# Nanobody substitutions against IS66 accessory protein TnpB

The target was TnpB, an accessory protein of an IS66 family insertion sequence from an uncultured Sutterella species; the sequence used may be a single domain. The site centered on a helix and the loop following it, with neighboring strands and loops.

Target sequence: MKFPSGNRRITLVVSPVDLRSGYRSLSAIARAALDIDVESGKEIVVFISRRRTCCKVIWCDERGSATLIRGLHVGRFESFLARAEGPSTKHFTAADLEKFLDGDPIYVKRSGLLS

Starting nanobody (VHH, 119 residues): QVQLVESGGGLVQAGGSLRLSCAASGITISRVSLGWYRQAPGKERELVAGISIDGSTTYYADSVKGRFTISRDNAKNTVYLQMNSLKPEDTAVYYCAATVRGPDRILYWGQGTQVTVSS

Computed backbone of the complex, before any changes:
């Protein structure tokens, strides 16, 4: 799925959240727990549901706030919970986000870094 | 090196209260965002409460709203979670976390403290 990322930094919140929350609550999560200011216009934040069948993407531009609600017809969004002590966030490239929004796996090589 | 050390967990009856503490060293908590997370057996880790760097923004999960309060004491370099009206579903390992600003947001985690609520 094409996404208008621009030059924004893209962060996945690995820990699932209650997606009944709207933009204001999700923005408060990003600000309060992760020190991410979505309203700066420089950040994109991705939240996933517990079952990983739905995600929400929040961002701002010069005209207002935006929320994408993405559900998959089949399959689930990729899980990044590799270890209990692992990070609660993951950084995406624009290409990573577009693959993720289609429910596609983001490639991780045994010898390389996550992209 | 950053260390976060949780304390104050234990066994408590439903309806009871506990206060969790997280003492930080190697960072100054007045310059980071702080959160409490929990992980129940067989479940994924979830954010329970968060507080922004300047304290102006707080977050609480709906399941704990009105019962739990996050606070910080910058002079003691310590973050707290006051947990009131505890329920059996609050049973989990509770972790404090600090988010350090940078090109990548790096979360530092404590070792966790067990909270068990019996009915």
């Amino acid at each position: 799925m094409k996404f208008p990322s621009g030059n924004r930094r893209i962060t996945l919140v690995v820990s699932p959240v209650d997606l009944r929350s709207g933009y204001r609550s999700l923005s408060a999560i990003a600000r309060a727990a992760l020190d991410i200011d979505v309203e700066s216009g420089k950040e994109i934040v991705v939240f996933i549901s517990r079952r990983r069948t739905c995600c929400k993407v929040i961002w701002c531009d010069e005209r207002g706030s935006a929320t994408l609600i993405r559900g998959l017809h089949v399959g689930r969004f990729e899980s990044f919970l590799a270890r209990a002590e692992g990070p609660s966030t993951k950084h995406f490239t624009a290409a990573d986000l577009e693959k993720f929004l289609d429910g596609d796996p983001i490639y991780v090589k045994r010898s390389g870094l996550l992209s | 090196q950053v260390q976060l050390v949780e304390s104050g967990g234990g066994l408590v009856q439903a309806g009871g209260s506990l206060r969790l503490s997280c003492a930080a060293s190697g960072i100054t908590i007045s310059r980071v965002s702080l959160g409490w997370y929990r992980q129940a057996p067989g479940k994924e880790r979830e954010l329970v409460a968060g507080i922004s760097i300047d304290g102006s923004t707080t977050y609480y999960a709906d399941s704990v709203k009105g019962r739990f309060t996050i606070s910080r004491d910058n002079a003691k370099n310590t973050v707290y979670l006051q947990m009131n009206s505890l329920k059996p579903e609050d049973t989990a390992v509770y972790y404090c976390a600090a988010t350090v600003r940078g090109p990548d947001r790096i979360l530092y985690w404590g070792q966790g403290t067990q909270v068990t609520v019996s009915s």

All structures and binding outcomes here came from prediction, and none was measured. Numbering runs sequentially along each chain, without an antibody scheme. Every substitution was made in the binder and compared with the parent, the best design up to that point, and was kept only if the new design replaced that parent.

## S52T and R105L

This pair was predicted to destabilize the complex. In the parent, CDR2 residue S52 lay against target R31. CDR3 residue R105 hydrogen-bonded to the backbone of target L34 and D35 and formed a salt bridge with target E43. Leucine cannot make such side-chain bonds, and threonine adds a methyl group, but no reliable pose emerged and neither substitution could be singled out.

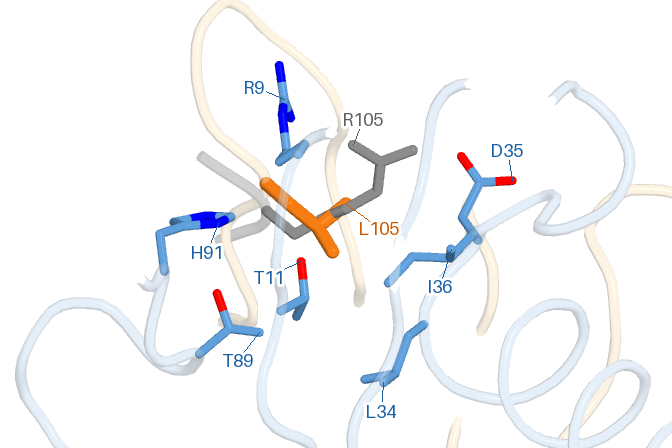
R105L near target R9, L34, D35 and I36, with the old side chain in gray, the new one in orange and target residues in blue. The close-ups each come from a single predicted structure, whose polar contacts are dashed; the text counts only contacts that most of the models share.

## T99W

Predicted affinity was far lower with T99W. This CDR3 threonine had hydrogen-bonded to the backbone of target A33 and rested against target L34. The variant could not be placed with confidence, and its large indole ring probably lacked room.

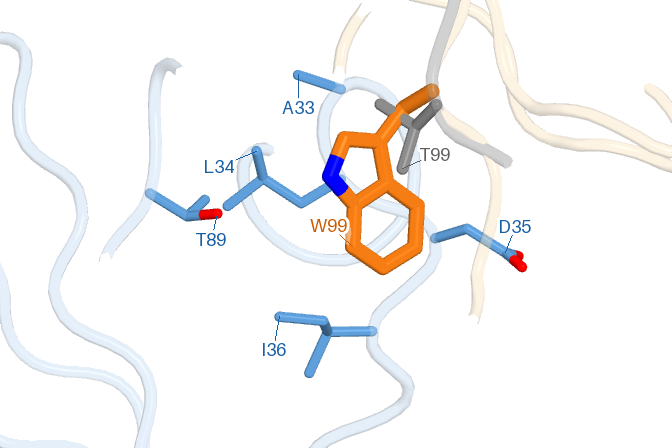
T99W beside target A33, L34 and D35.

## R105S

R105S left predicted affinity essentially unchanged. The arginine's bonds to target L34, D35 and E43 disappeared, as did its proximity to the like-charged target R9. Serine instead hydrogen-bonded with target S88 and T89, while binder R101 traded its salt bridge with target D35 for one with E43. The rearrangement apparently compensated for the losses.

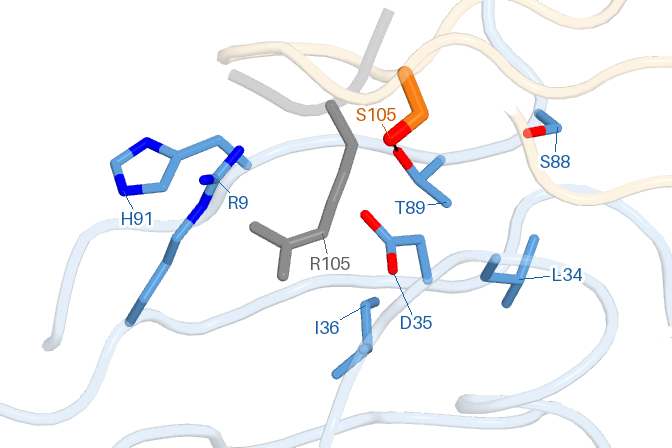
R105S with target L34, D35, S88 and T89.

## S52K and P103H

Together, S52K and P103H were computed to be strongly unfavorable, and the pose became uncertain. Lysine put a long, positive side chain where serine had touched target R31. Histidine replaced a rigid CDR3 proline whose backbone had hydrogen-bonded to target R9. Either could have been responsible.

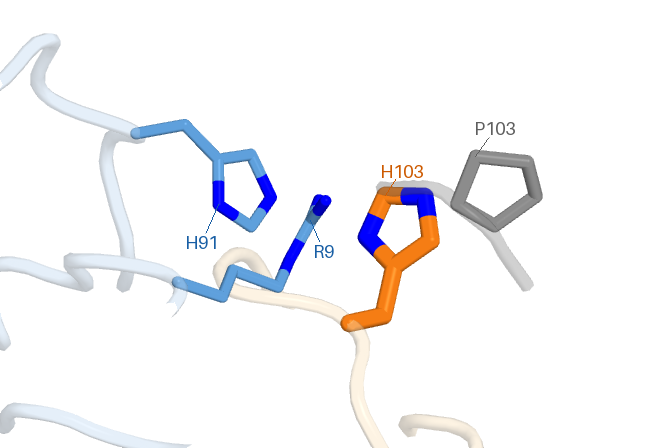
P103H laid onto the parent's pose, near target R9 and H91.

## I106Y

The I106Y design was predicted to bind more tightly and became the parent. Neither isoleucine nor tyrosine at this CDR3 position touched the target consistently. Binder S33 gained a hydrogen bond to the backbone of target R31, but the local contacts did not explain the improvement.

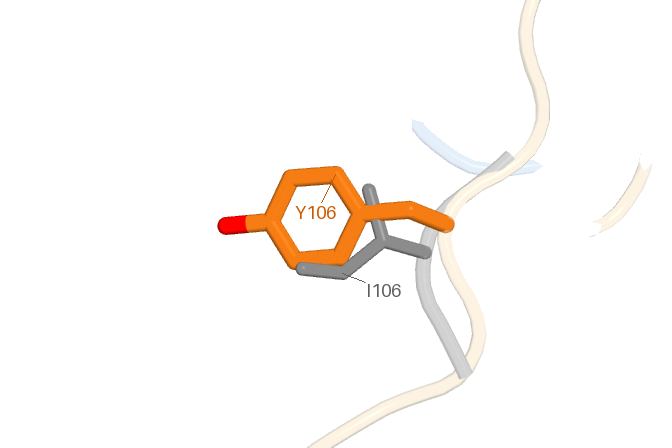
I106Y, with no target residue close enough to be drawn.

## S52F

Made alone, S52F was predicted to destabilize the complex severely. The serine's contact with target R31 gave way to an unreliable pose, suggesting too little space for a phenyl ring beside the helix.

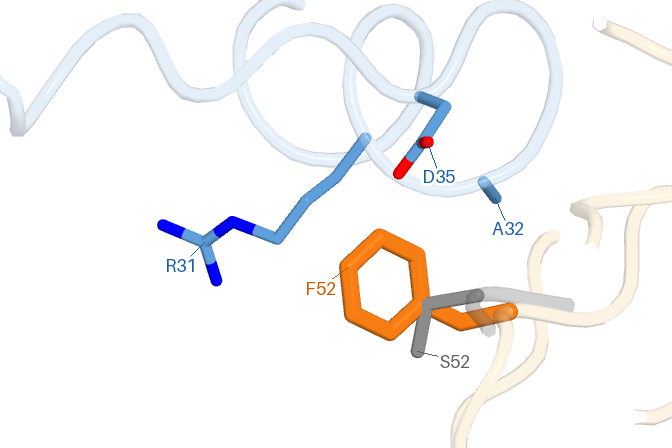
S52F next to target R31, A32 and D35.

## L107N

With L107N in CDR3, predicted affinity was lower. Leucine had leaned on target S88, whereas asparagine touched target P87 and hydrogen-bonded to its backbone. The new bond apparently did not make up for the packing lost at S88.

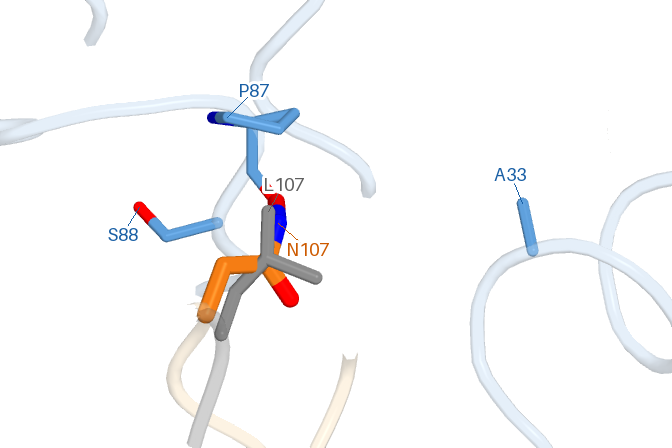
L107N with target A33, P87 and S88.

## T99S

T99S was computed to be unfavorable. Serine kept the hydroxyl, yet only grazed target A33 and L34, where threonine had made a hydrogen bond and a packing contact. The missing methyl group probably helped fill this spot and orient the side chain.

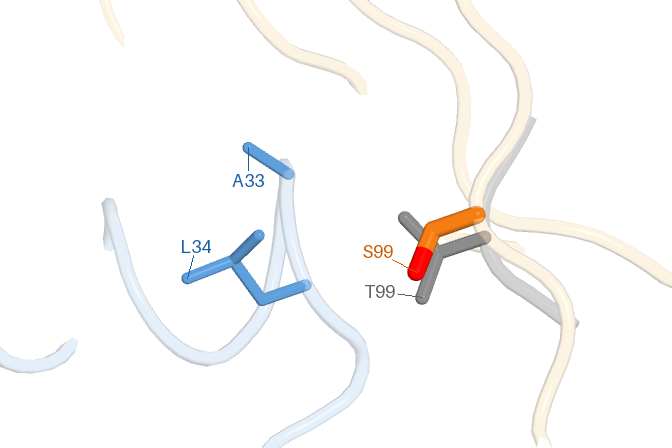
T99S beside target A33 and L34.

## S33A and I53V

S33A with I53V was predicted to stabilize the complex, and both were carried forward. In CDR1, alanine gave up the serine's hydrogen bond to the backbone of target R31 but stayed against target A33 and D35. In CDR2, valine kept the isoleucine's contact with target D35. Smaller side chains may have seated better, though the contacts showed no clear gain and the two effects were not separated.

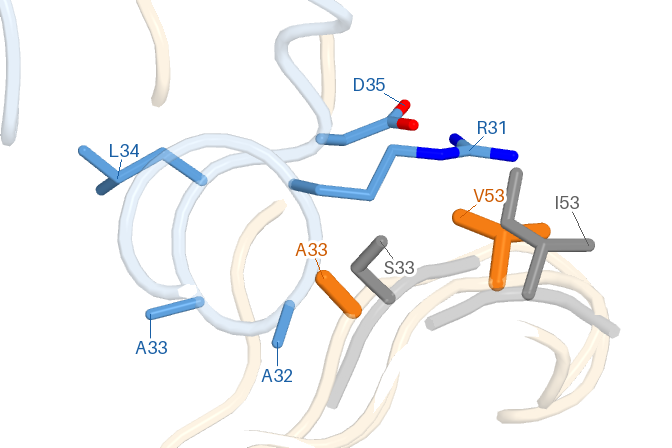
S33A and I53V with target R31, A33 and D35.

## T58W and Y106H

The design carrying T58W and Y106H was predicted to bind more weakly. CDR2 residue T58 had only brushed target A28 and A32, and tryptophan brushed A32 alone. Position 106 had no persistent contact with either ring, so the contacts left the decline unexplained.

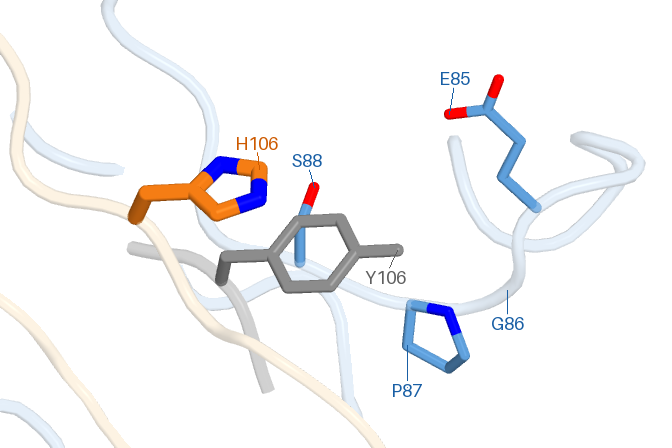
Y106H near target E85, G86, P87 and S88.

## S52E

Predicted affinity fell sharply with S52E. Glutamate might have paired with target R31, which the serine had touched, but no dependable pose was found. Since phenylalanine had also fared badly, size seemed to matter more here than complementary charge.

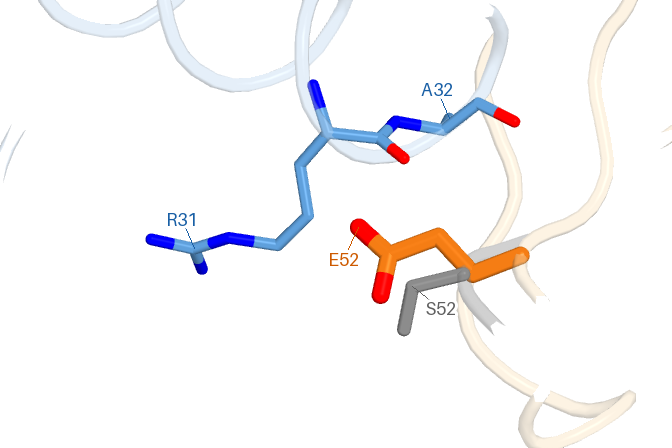
S52E next to target R31 and A32.

## A33F and Y106K

Combining A33F with Y106K was computed to be highly unfavorable and left the binding mode unresolved. Binder A33 had sat against target A33 and D35, where a ring could plausibly cause crowding. Lysine also removed the previously favorable tyrosine, so the cause remained ambiguous.

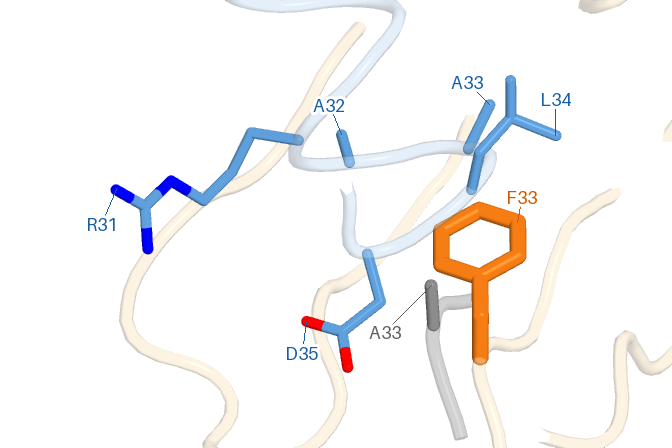
Binder substitution A33F facing target R31, A33 and D35.

## S52Y

The S52Y design was predicted to bind far more weakly. Again, a large side chain replaced the serine against target R31 and no trustworthy pose resulted. Tyrosine's hydroxyl apparently did nothing to offset the bulk it shares with phenylalanine.

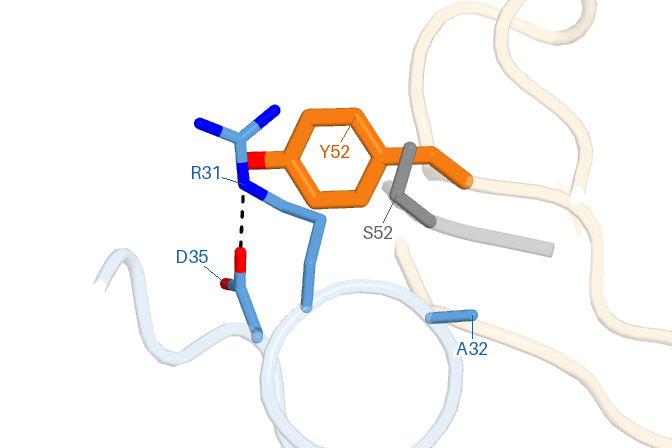
S52Y next to target R31, A32 and D35.

## I51N

I51N was computed to be about neutral and was not kept. Both versions of this CDR2 residue made a main-chain hydrogen bond with the backbone of target A32. That bond needs no particular side chain, which probably explained the tolerance.

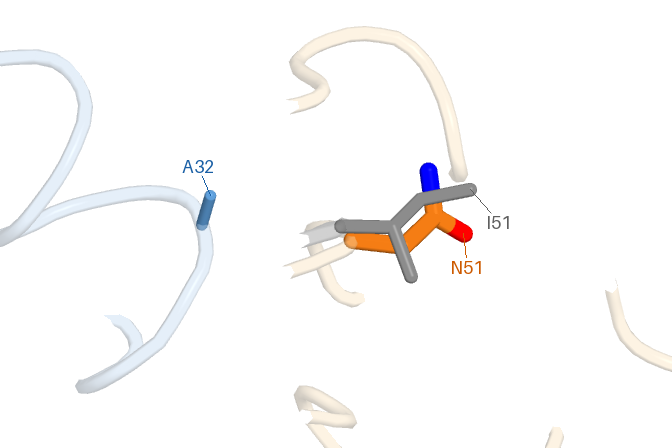
I51N with target A32.

## G50R and S52D

These CDR2 substitutions were predicted to destabilize the complex greatly. G50 had only skimmed target A32, and S52 had lain against target R31. Adding bulk and charge so near the helix may have blocked its approach, but the uncertain pose could not show which substitution mattered.

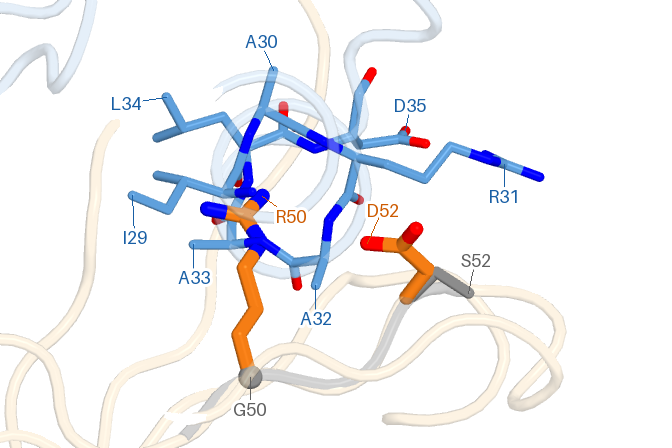
G50R and S52D laid onto the parent's pose, near target I29, R31, A32 and A33.

## T57R and L107R

Predicted affinity was higher with T57R and L107R, and this design became the parent. In CDR2, R57 kept the threonine's contact with target R31 but not A28. L107 had hardly reached target S88 in the outgoing parent. R107 packed against it, hydrogen-bonded to the backbone of target A33 and paired its main chain with target G86.

Binder D104 also gained backbone hydrogen bonds with target S88 and T89. Some contacts around the helix were lost, including the bond from binder I51 to target A32. Closer pairing of CDR3 with target G86 to T89 may have outweighed those losses, although neither arginine was tested alone.

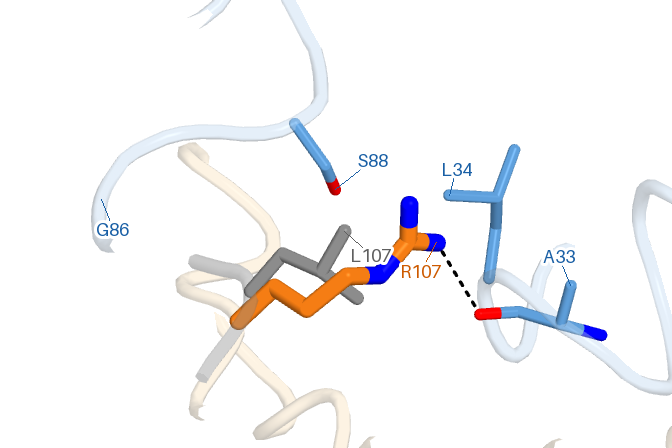
L107R with target A33, L34, G86 and S88.

## Y59F and R105W

This pair was computed to be very unfavorable, with no well-defined pose. CDR2 residue Y59 had covered target A28 and I29, while R105 had hydrogen-bonded to target L34, D35 and S88 and packed against T89. Phenylalanine removed only a hydroxyl, so the bulky tryptophan was the likelier cause, though this was not isolated.

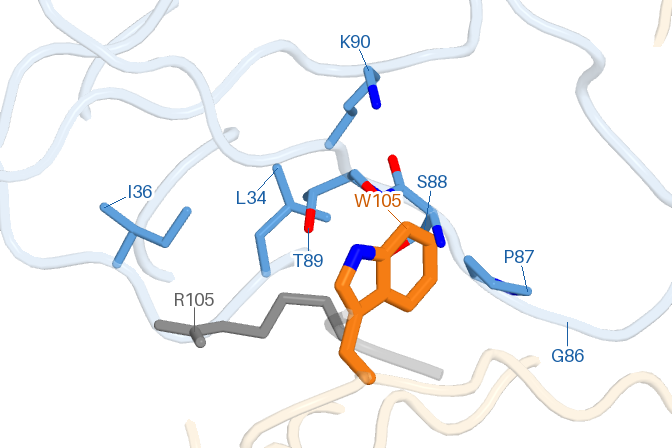
R105W laid onto the parent's pose, near target L34, I36, S88 and T89.

## T99V

T99V was predicted to stabilize the complex and was carried forward. Valine kept the packing against target L34 while giving up the hydrogen bond to the backbone of target A33. Binder I51 regained its bond with target A32, and binder R107 switched a hydrogen bond from target A33 to S15. Alongside the serine and tryptophan results, this suggested that a compact, branched shape mattered more than a hydroxyl.

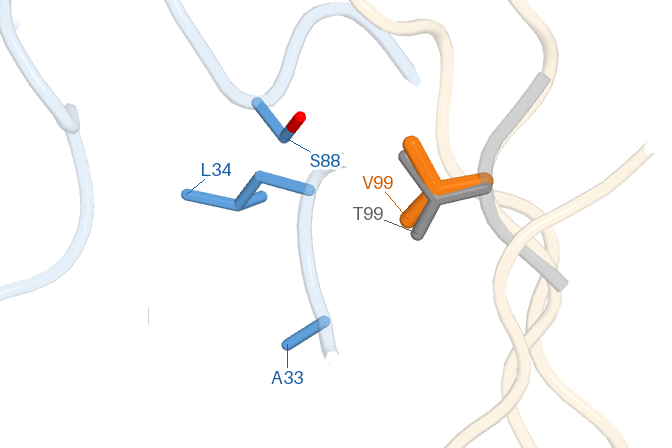
T99V beside target A33, L34 and S88.

## V53N and Y59N

The V53N and Y59N design was predicted to bind much more weakly. Valine had rested on target D35, and tyrosine on target A28 and I29. The asparagines removed nonpolar surface from both CDR2 contacts, a plausible reason why no convincing pose remained, but their separate effects were unknown.

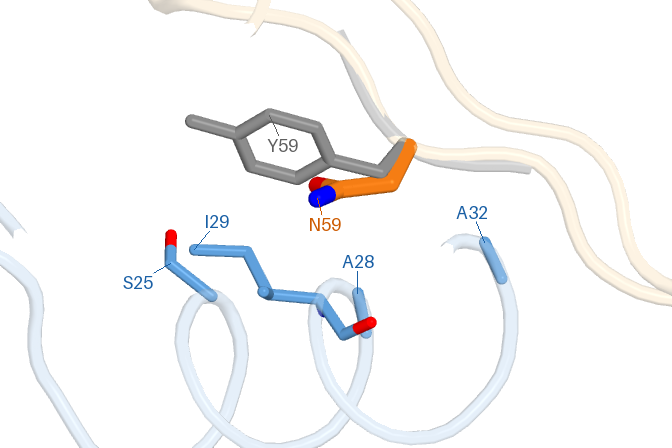
Y59N laid onto the parent's pose, near target S25, A28, I29 and A32.

## The best design

The T99V design was the best overall, carrying S33A, I53V, T57R, T99V, I106Y and L107R. Its predicted affinity was far higher than the starting nanobody's, and its interface was modelled with confidence.

Final sequence: QVQLVESGGGLVQAGGSLRLSCAASGITISRVALGWYRQAPGKERELVAGISVDGSRTYYADSVKGRFTISRDNAKNTVYLQMNSLKPEDTAVYYCAAVVRGPDRYRYWGQGTQVTVSS

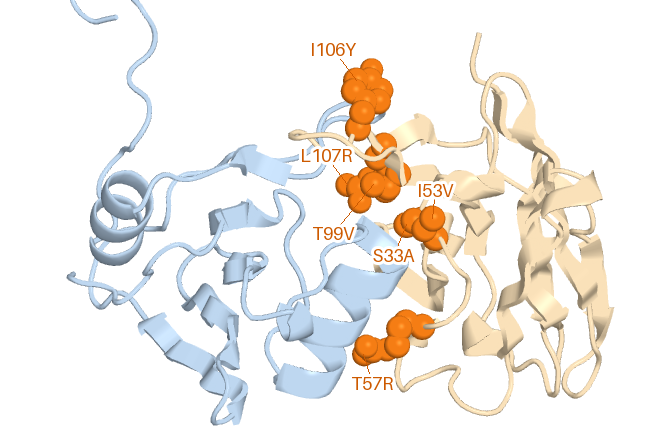
The final complex, with the target in pale blue, the binder in pale orange and side chains that differ from the start as orange spheres.

## What the target wants from a binder

Along the target's helix, the predictions favored a close fit by modest side chains: binder S52 against target R31, V99 against target L34, and, as a pair, binder A33 and V53 against target A33 and D35. Binder L47 and Y59 covered target I29. Salt bridges in the final model joined binder D54 to target R31, R57 to target E39 and R101 to target D35.

Along target E85 to T89, the predictions favored backbone pairing with CDR3, through binder D104, R105 and R107. Tyrosine was preferred at binder position 106 and ultimately packed on target E85, G86 and P87, hydrogen-bonding to E85. Asparagine at 51 and serine at 105 were tolerated in the parents where they were tried.

The predictions argued most clearly against large side chains at binder position 52, tryptophan or serine at 99, and asparagine at 107. Bulk at 33, 50 or 105 and asparagine at 53 or 59 also deserved caution, although that evidence came only from paired substitutions.